# Mutational analysis of a nanobody designed against an AlpA family regulator

Target, an AlpA family transcriptional regulator from Enterobacterales: MRELRDDSLIDMKFMMEDAGFTAKYFYSQINAGNLPKPIKYGRSSRWMYADYQNWKLSFLPDLKKAS

Starting nanobody (VHH): QVQLQESGGGLVQPGGSLRLSCAASGFTFSDYHMYWVRQAPEKGLEWVSTIFKDGSILYYKDSVKGRFTVSRDNAKNTLYLQMNSLKPEDAAQYYCARNDSPDKSKPLRLYRGQGTQVTVSS

The predicted pose of the binder on its target:
Amino acid sequence: MRELRDDSLIDMKFMMEDAGFTAKYFYSQINAGNLPKPIKYGRSSRWMYADYQNWKLSFLPDLKKAS
Amino acid sequence: QVQLQESGGGLVQPGGSLRLSCAASGFTFSDYHMYWVRQAPEKGLEWVSTIFKDGSILYYKDSVKGRFTVSRDNAKNTLYLQMNSLKPEDAAQYYCARNDSPDKSKPLRLYRGQGTQVTVSS
């Protein structure tokens, strides 16, 4: 069993497996400004888990407004 | 149709415990990671916990770590959140949620239930 934290670094493969989308889709989300740009180490790209979670949260309805 | 129904909320004193349940139907529960999120009137929506579809990976918001335990029973299509040592700041509407199925021809959605209210008061 592995425990992720807000500052855990994840890669594109993790997000593809977790959300079920293609790398192309995720890059479109980065280009649109919905998902933050990655932290880069040469050819490797990483995201903070908290940023990815906030991106997923944006797909829930706004719960402050009356339905 | 996808349905998620939260239950187990209520009124407790500080330091008390509650166990939330989320009954899932209309999809293959064991294929999806599950989430707990919460919303209080003066706070935005917060990500509380995640459990992967096979239970291999867990996440907890730092402020609840050590007090809350997420679990799932794939045979019963049920997600749980055991909340111990409850504090006034934990009071919120709690929702279980899952990712949308990957269908690139449709808008991305997250599904959530209607929520269950947790109130912590002295």

Residues were numbered sequentially along each chain, without an antibody numbering scheme. All interfaces were generated by a model, and effects on binding were predicted from them rather than measured.

In the starting complex, nanobody CDR2 residues S56 and L58 paired with the backbone of the target's N-terminal segment at R2 and L4. Nanobody H33, F52 and N99 met the target helix bearing F14 and D18, while Y35, the framework and CDR3 covered target residues between Q53 and L63. Each design was made from the best so far, the incumbent, and its mutations were kept only if it surpassed that incumbent.

## CDR2 and the neighboring CDR3 loop

Design 1 combined F52W with I57Y and was far more likely to bind, by the model, than the starting nanobody. F52 had contacted only target F14, whereas the tryptophan also reached E17 and D18 and hydrogen-bonded to D18. Y57 retained target R2 and L4 and added F14. The indole's larger surface and NH donor plausibly suited this partly aromatic, partly acidic patch, although the two mutations were not separated. Both were carried forward.

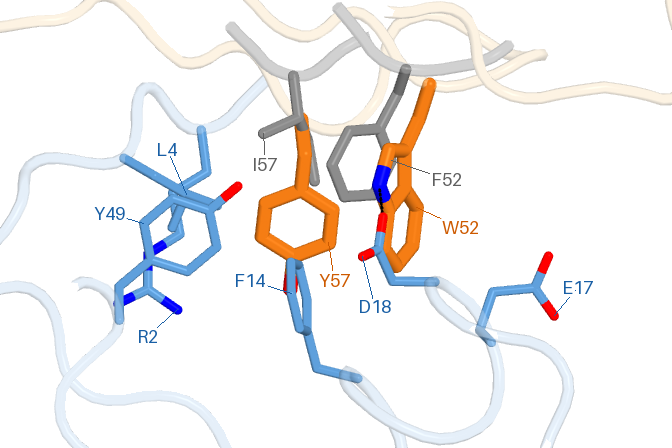
I57Y and F52W near target R2, L4, F14, E17 and D18, with old side chains gray, new ones orange and target residues blue. In every panel, a dashed line is a polar contact in that particular model; only those that persist from model to model count as bonds in the text.

Design 2, carrying S56E and Y59K, was far inferior by the score. It could not be placed reliably on the target. S56 had bonded through its backbone, but Y59 had used its side chain to lie against target L4 and Y49 and hydrogen-bond to D6. Lysine could complement D6 in charge, yet may have been a poor substitute for the ring.

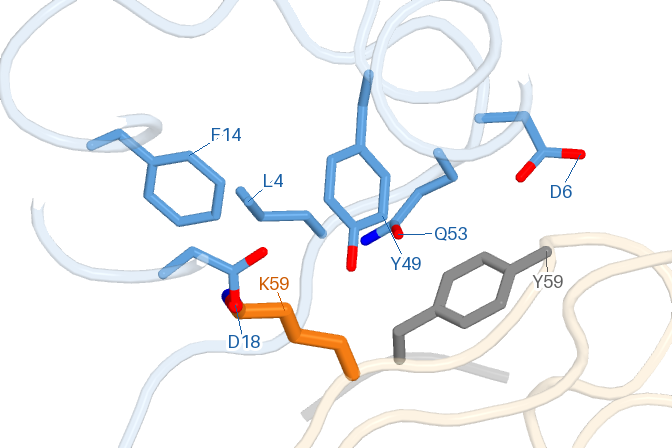
Y59K among target L4, D6, Y49 and Q53.

With Y57I and P102G, design 3 was superior by the score and became the incumbent. The restored isoleucine touched target R2, L4 and F14 as tyrosine had, suggesting that no ring was needed there. P102 had only grazed target G20, and glycine made no lasting contact. Elsewhere, nanobody H33 gained contacts with target D18 and the E17 backbone, perhaps because a more flexible CDR3 let its neighbors settle.

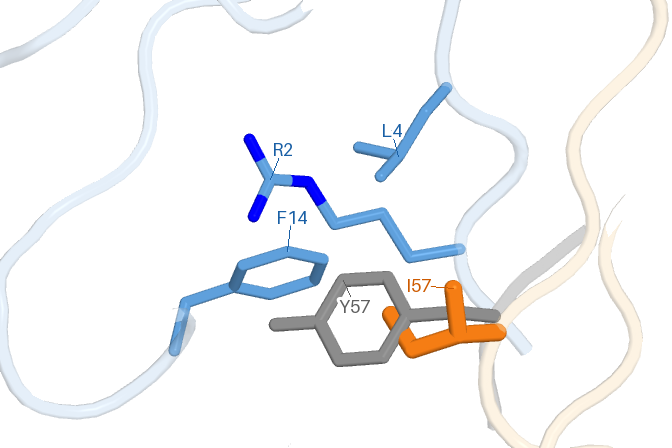
Y57I beside target R2, L4 and F14.

Design 4 introduced K53Y and the reversion G102P, and the model rated it much less likely to bind. No dependable binding geometry emerged. Proline 102 had been compatible with earlier complexes, so suspicion fell on K53Y, although the lysine's marginal contact with target E17 did not explain so large a loss.

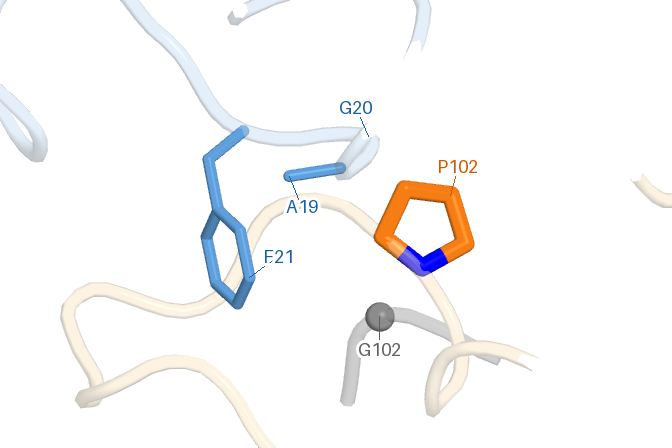
G102P, overlaid on the earlier design's pose, with target A19, G20 and F21.

L58Y and L108E made design 5 far inferior by the score. Its position on the target was uncertain. L58 had rested against target M1 and E3 while pairing with the R2 and L4 backbone, and L108 had nestled against target F21, W55 and F59. A carboxylate probably suited that aromatic cluster poorly, and the bulkier tyrosine may have disturbed the pairing.

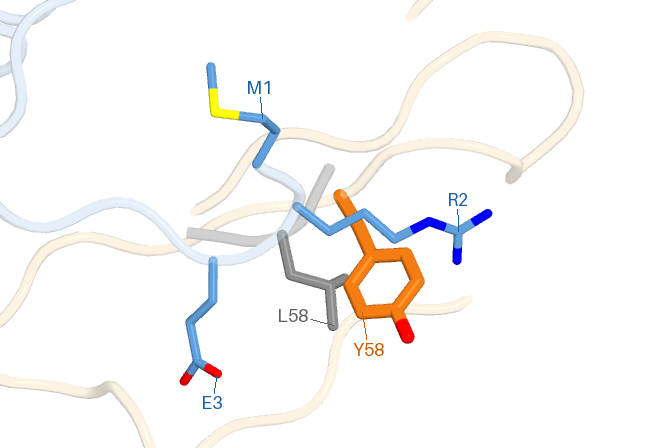
L58Y alongside target M1, R2 and E3.

Design 6 paired W52F with I57E and was much less likely to bind, by the model. No well-defined complex was obtained. Phenylalanine lacked the donor that W52 had offered target D18, and glutamate put a charge where I57 had met target L4 and F14. Because the starting complex had accommodated F52, I57E seemed the more disruptive mutation.

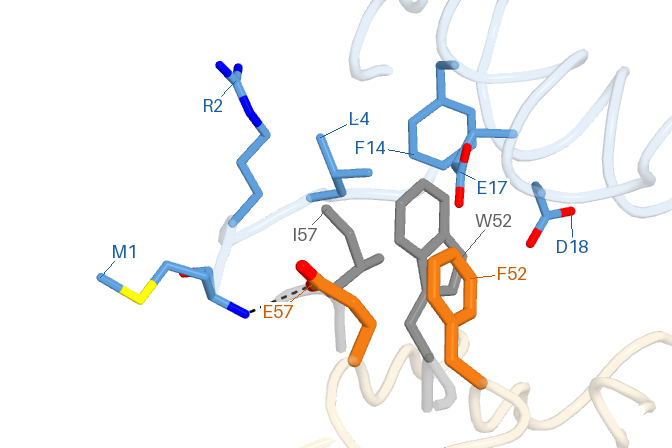
W52F and I57E with target R2, L4, F14, E17 and D18.

By the score, design 7 (L58W and N99W) was greatly inferior. N99 had hydrogen-bonded to target K56 and the D18 backbone; tryptophan traded those bonds for broad contact with target A19, F21, W55, K56 and F59. W58, however, lost the backbone pairing with target R2 and L4 and merely brushed R2. The added CDR3 surface apparently could not offset the lost hydrogen bonds.

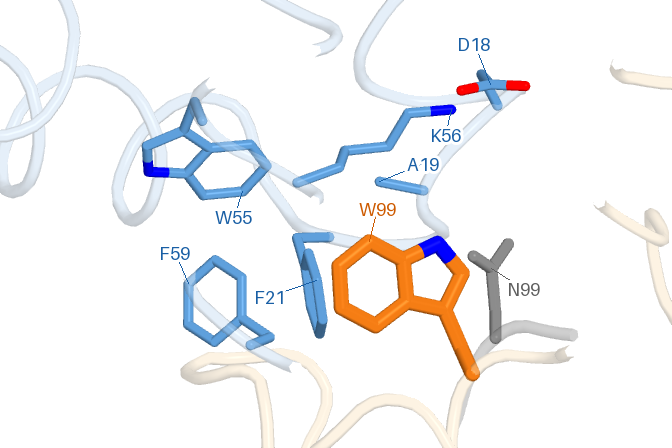
N99W amid target D18, A19, F21, W55, K56 and F59.

Design 8 carried W52R and R109F and was far less likely to bind, according to the model. Its orientation remained unresolved. R109 had only skimmed target F59 and P61, whereas W52 had covered target F14, E17 and D18. Despite its complementary charge, arginine may have been unable to replace the flat indole surface.

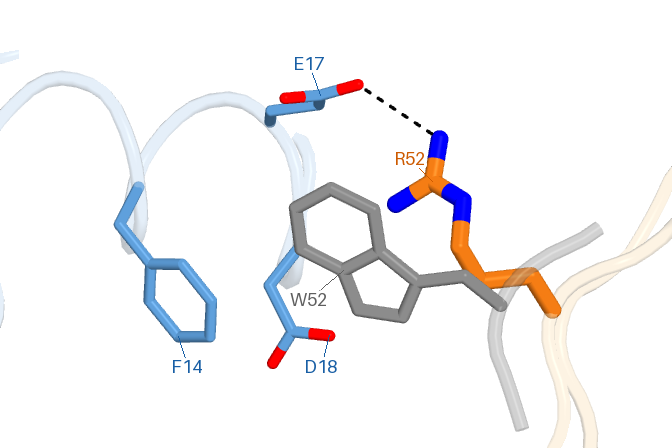
W52R facing target F14, E17 and D18.

K53L with L110E, in design 9, was markedly inferior by the score. The model found no reliable arrangement. L110 had lain against target K56 and L60 and shared a backbone hydrogen bond with F59. Burying glutamate beside that target leucine was probably costly, though the loss of nanobody K53 may also have contributed.

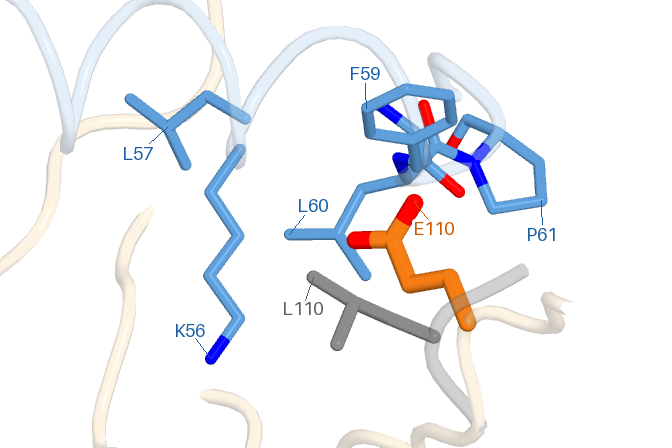
L110E, superimposed on the earlier design's pose, with target K56, L57, F59 and L60.

## CDR1 and the surface around target D18

Design 10 combined H33N and K53D and was much less likely to bind, by the model. It adopted no trustworthy pose. H33 had hydrogen-bonded to target E17 and touched D18. Replacing the nearby lysine with aspartate may have set up repulsion with this acidic pair, in addition to any cost of losing the histidine.

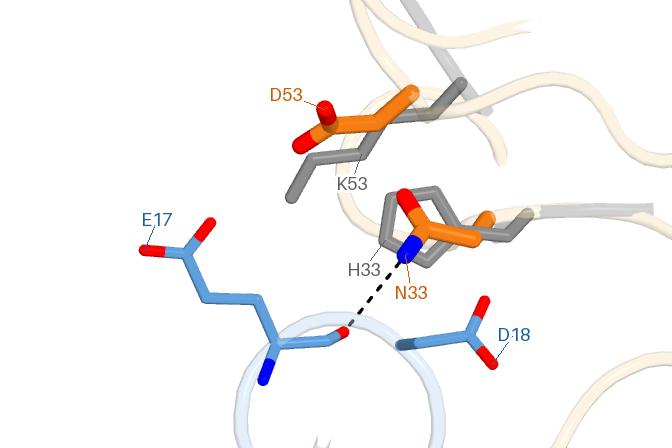
H33N and K53D opposite target E17 and D18.

Design 11, with Y35Q and L58Y, proved far inferior by the score. The complex was poorly defined. Y35 had bridged target D18 and K56 through hydrogen bonds, which the shorter glutamine might not reproduce. L58Y had also been present in design 5, so either mutation could have been responsible.

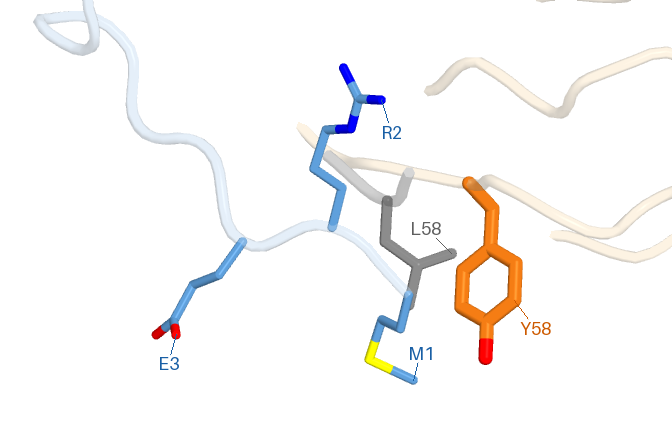
L58Y next to target M1, R2 and E3.

Design 12 brought H33N and N99W together and was about as likely to bind as the incumbent, by the model, so it was not adopted. N33 bonded to the backbone of target E17 and D18 in place of the histidine's contacts. W99 kept the bond to the target D18 backbone and added F21 and F59, while nanobody Y35 lost its bond to target K56. Unless these mutations compensated for each other, the result implicated their earlier partners, K53D and L58W.

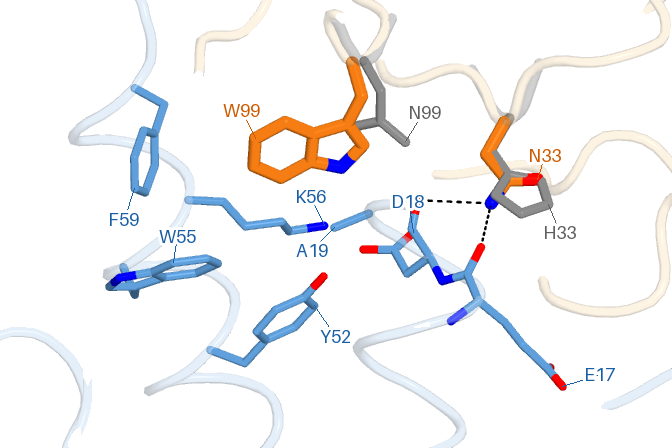
N99W and H33N with target E17, D18, A19, K56 and F59.

Y35V and Y59F left design 13 far inferior by the score. No convincing placement was found. Both mutations removed hydroxyl groups, from Y35 facing target D18 and K56 and from Y59 facing target D6. Nonpolar replacements may have left these charged partners unsatisfied.

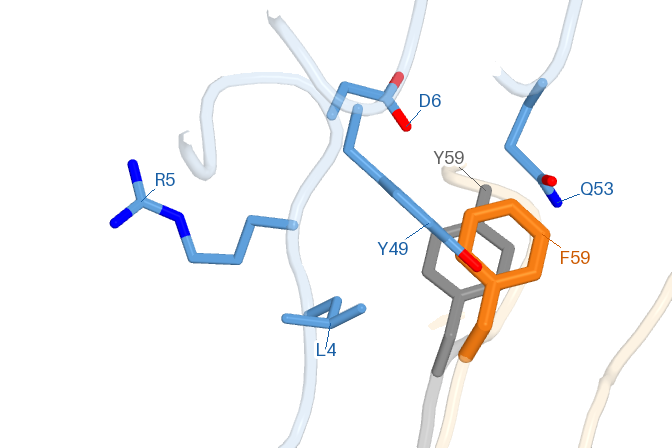
Y59F near target L4, R5, D6, Y49 and Q53.

The model judged design 14, bearing Y35R and S56D, less likely to bind. D56 preserved the backbone bond to target R2. R35 formed a salt bridge with target D18 but lay near the like charge of target K56, which lost its bond to nanobody N99. Neutral tyrosine seemed better suited to a position between opposite charges.

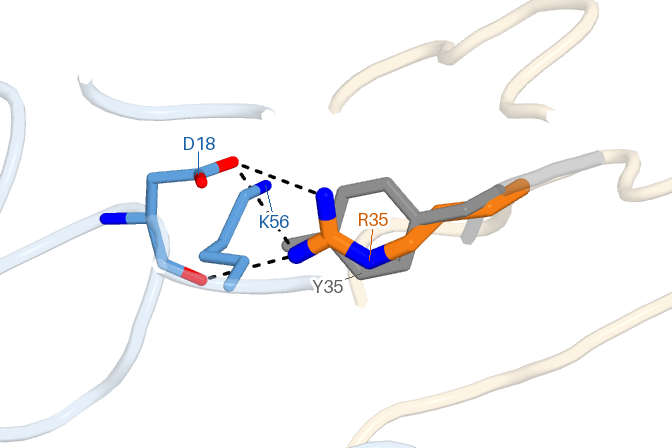
Y35R with target D18 and K56.

Design 15 (Y35F and W52I) was greatly inferior by the score. Its binding mode could not be established. Both original side chains had hydrogen-bonded to target D18 and neither replacement could, consistent with this aspartate needing polar partners as well as cover.

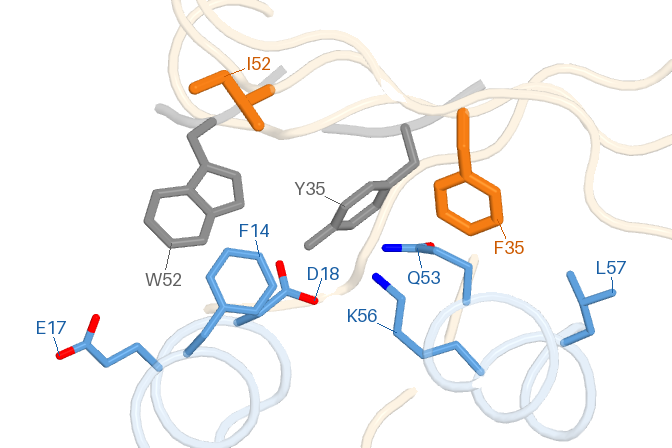
Y35F and W52I among target F14, E17, D18 and K56.

## The target's N-terminal segment and the interface rim

Design 16 combined Y59H with R109W and was far less likely to bind, by the model. H59 retained target Y49 and Q53 but lost L4, R5 and the hydrogen bond to D6, while W109 reached target D62 and K64. The nanobody shifted, and its Y35 lost side-chain contact with target D18. Peripheral contacts appeared to have come at the expense of central ones.

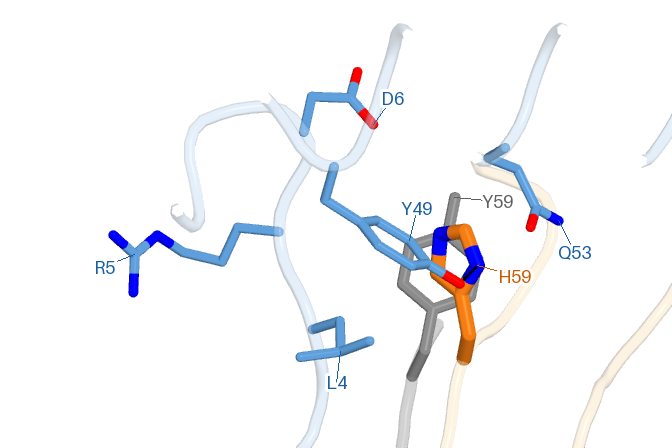
Y59H beside target L4, R5, D6, Y49 and Q53.

Design 17, carrying G55I and K106R, was superior by the score and replaced the incumbent. Isoleucine, like glycine before it, made only glancing contact with target M1, and neither residue at CDR3 position 106 engaged the target consistently. The contacts did not account for the gain.

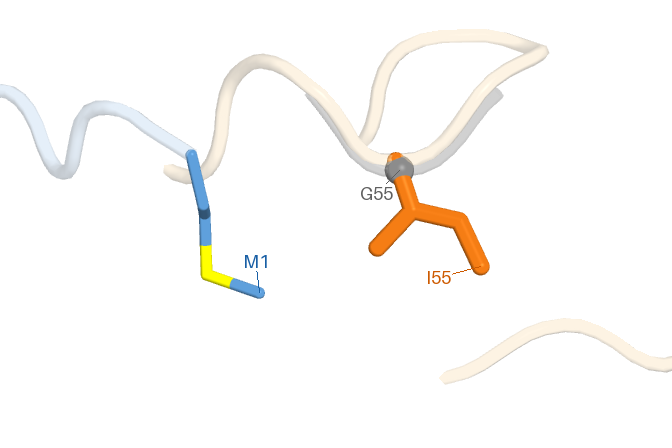
G55I near target M1.

With Y35S and I57V, design 18 was less likely to bind, by the model. Serine, presumably too short, lost the tyrosine's interactions with target D18 and K56. Valine kept target L4 and F14 but no longer touched R2. Either truncation could have contributed.

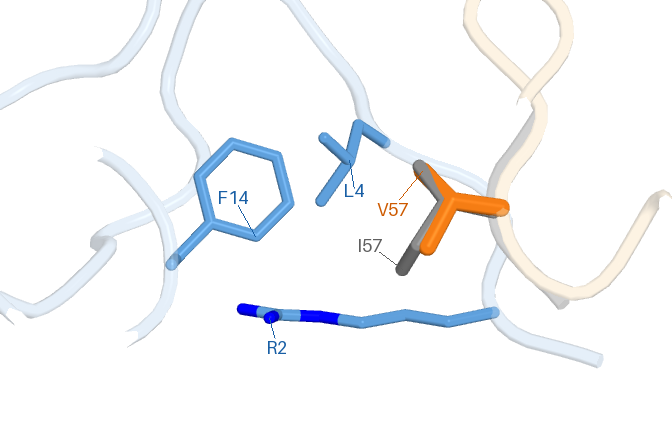
I57V with target R2, L4 and F14.

## The whole interface

Design 17 was the best overall, differing from the start by F52W, G55I, P102G and K106R. It was far superior to the starting nanobody by the score, and its interface was predicted with moderate confidence.

Its sequence was: QVQLQESGGGLVQPGGSLRLSCAASGFTFSDYHMYWVRQAPEKGLEWVSTIWKDISILYYKDSVKGRFTVSRDNAKNTLYLQMNSLKPEDAAQYYCARNDSGDKSRPLRLYRGQGTQVTVSS

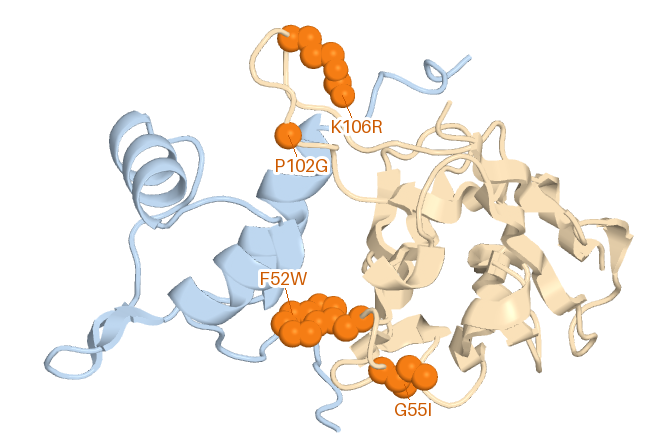
The final complex, with the target pale blue, the nanobody pale orange and side chains differing from the start as orange spheres.

The predictions favored a nanobody that met target E17 and D18 with hydrogen-bonding rings: tryptophan at 52, tyrosine at 35, which also reached target K56, and histidine at 33. Asparagine at 33 with tryptophan at 99 was an equivalent alternative to H33 and N99. Along the target's N-terminal segment, they favored backbone pairing through nanobody S56 and L58, isoleucine at 57, and tyrosine at 59 bonded to target D6. Nanobody L45, W47, L108 and L110 supplied nonpolar cover for target F21, L57, L60 and L63.

Because mutations came in pairs, individual liabilities remained inferences. The predictions nevertheless disfavored designs with aromatic residues at nanobody position 58, glutamate at the hydrophobic positions 57, 108 or 110, or any tested replacement of Y35, W52 or Y59. Designs replacing K53 or R109 also fared poorly, so sparse contact alone did not mark a position as safe to change.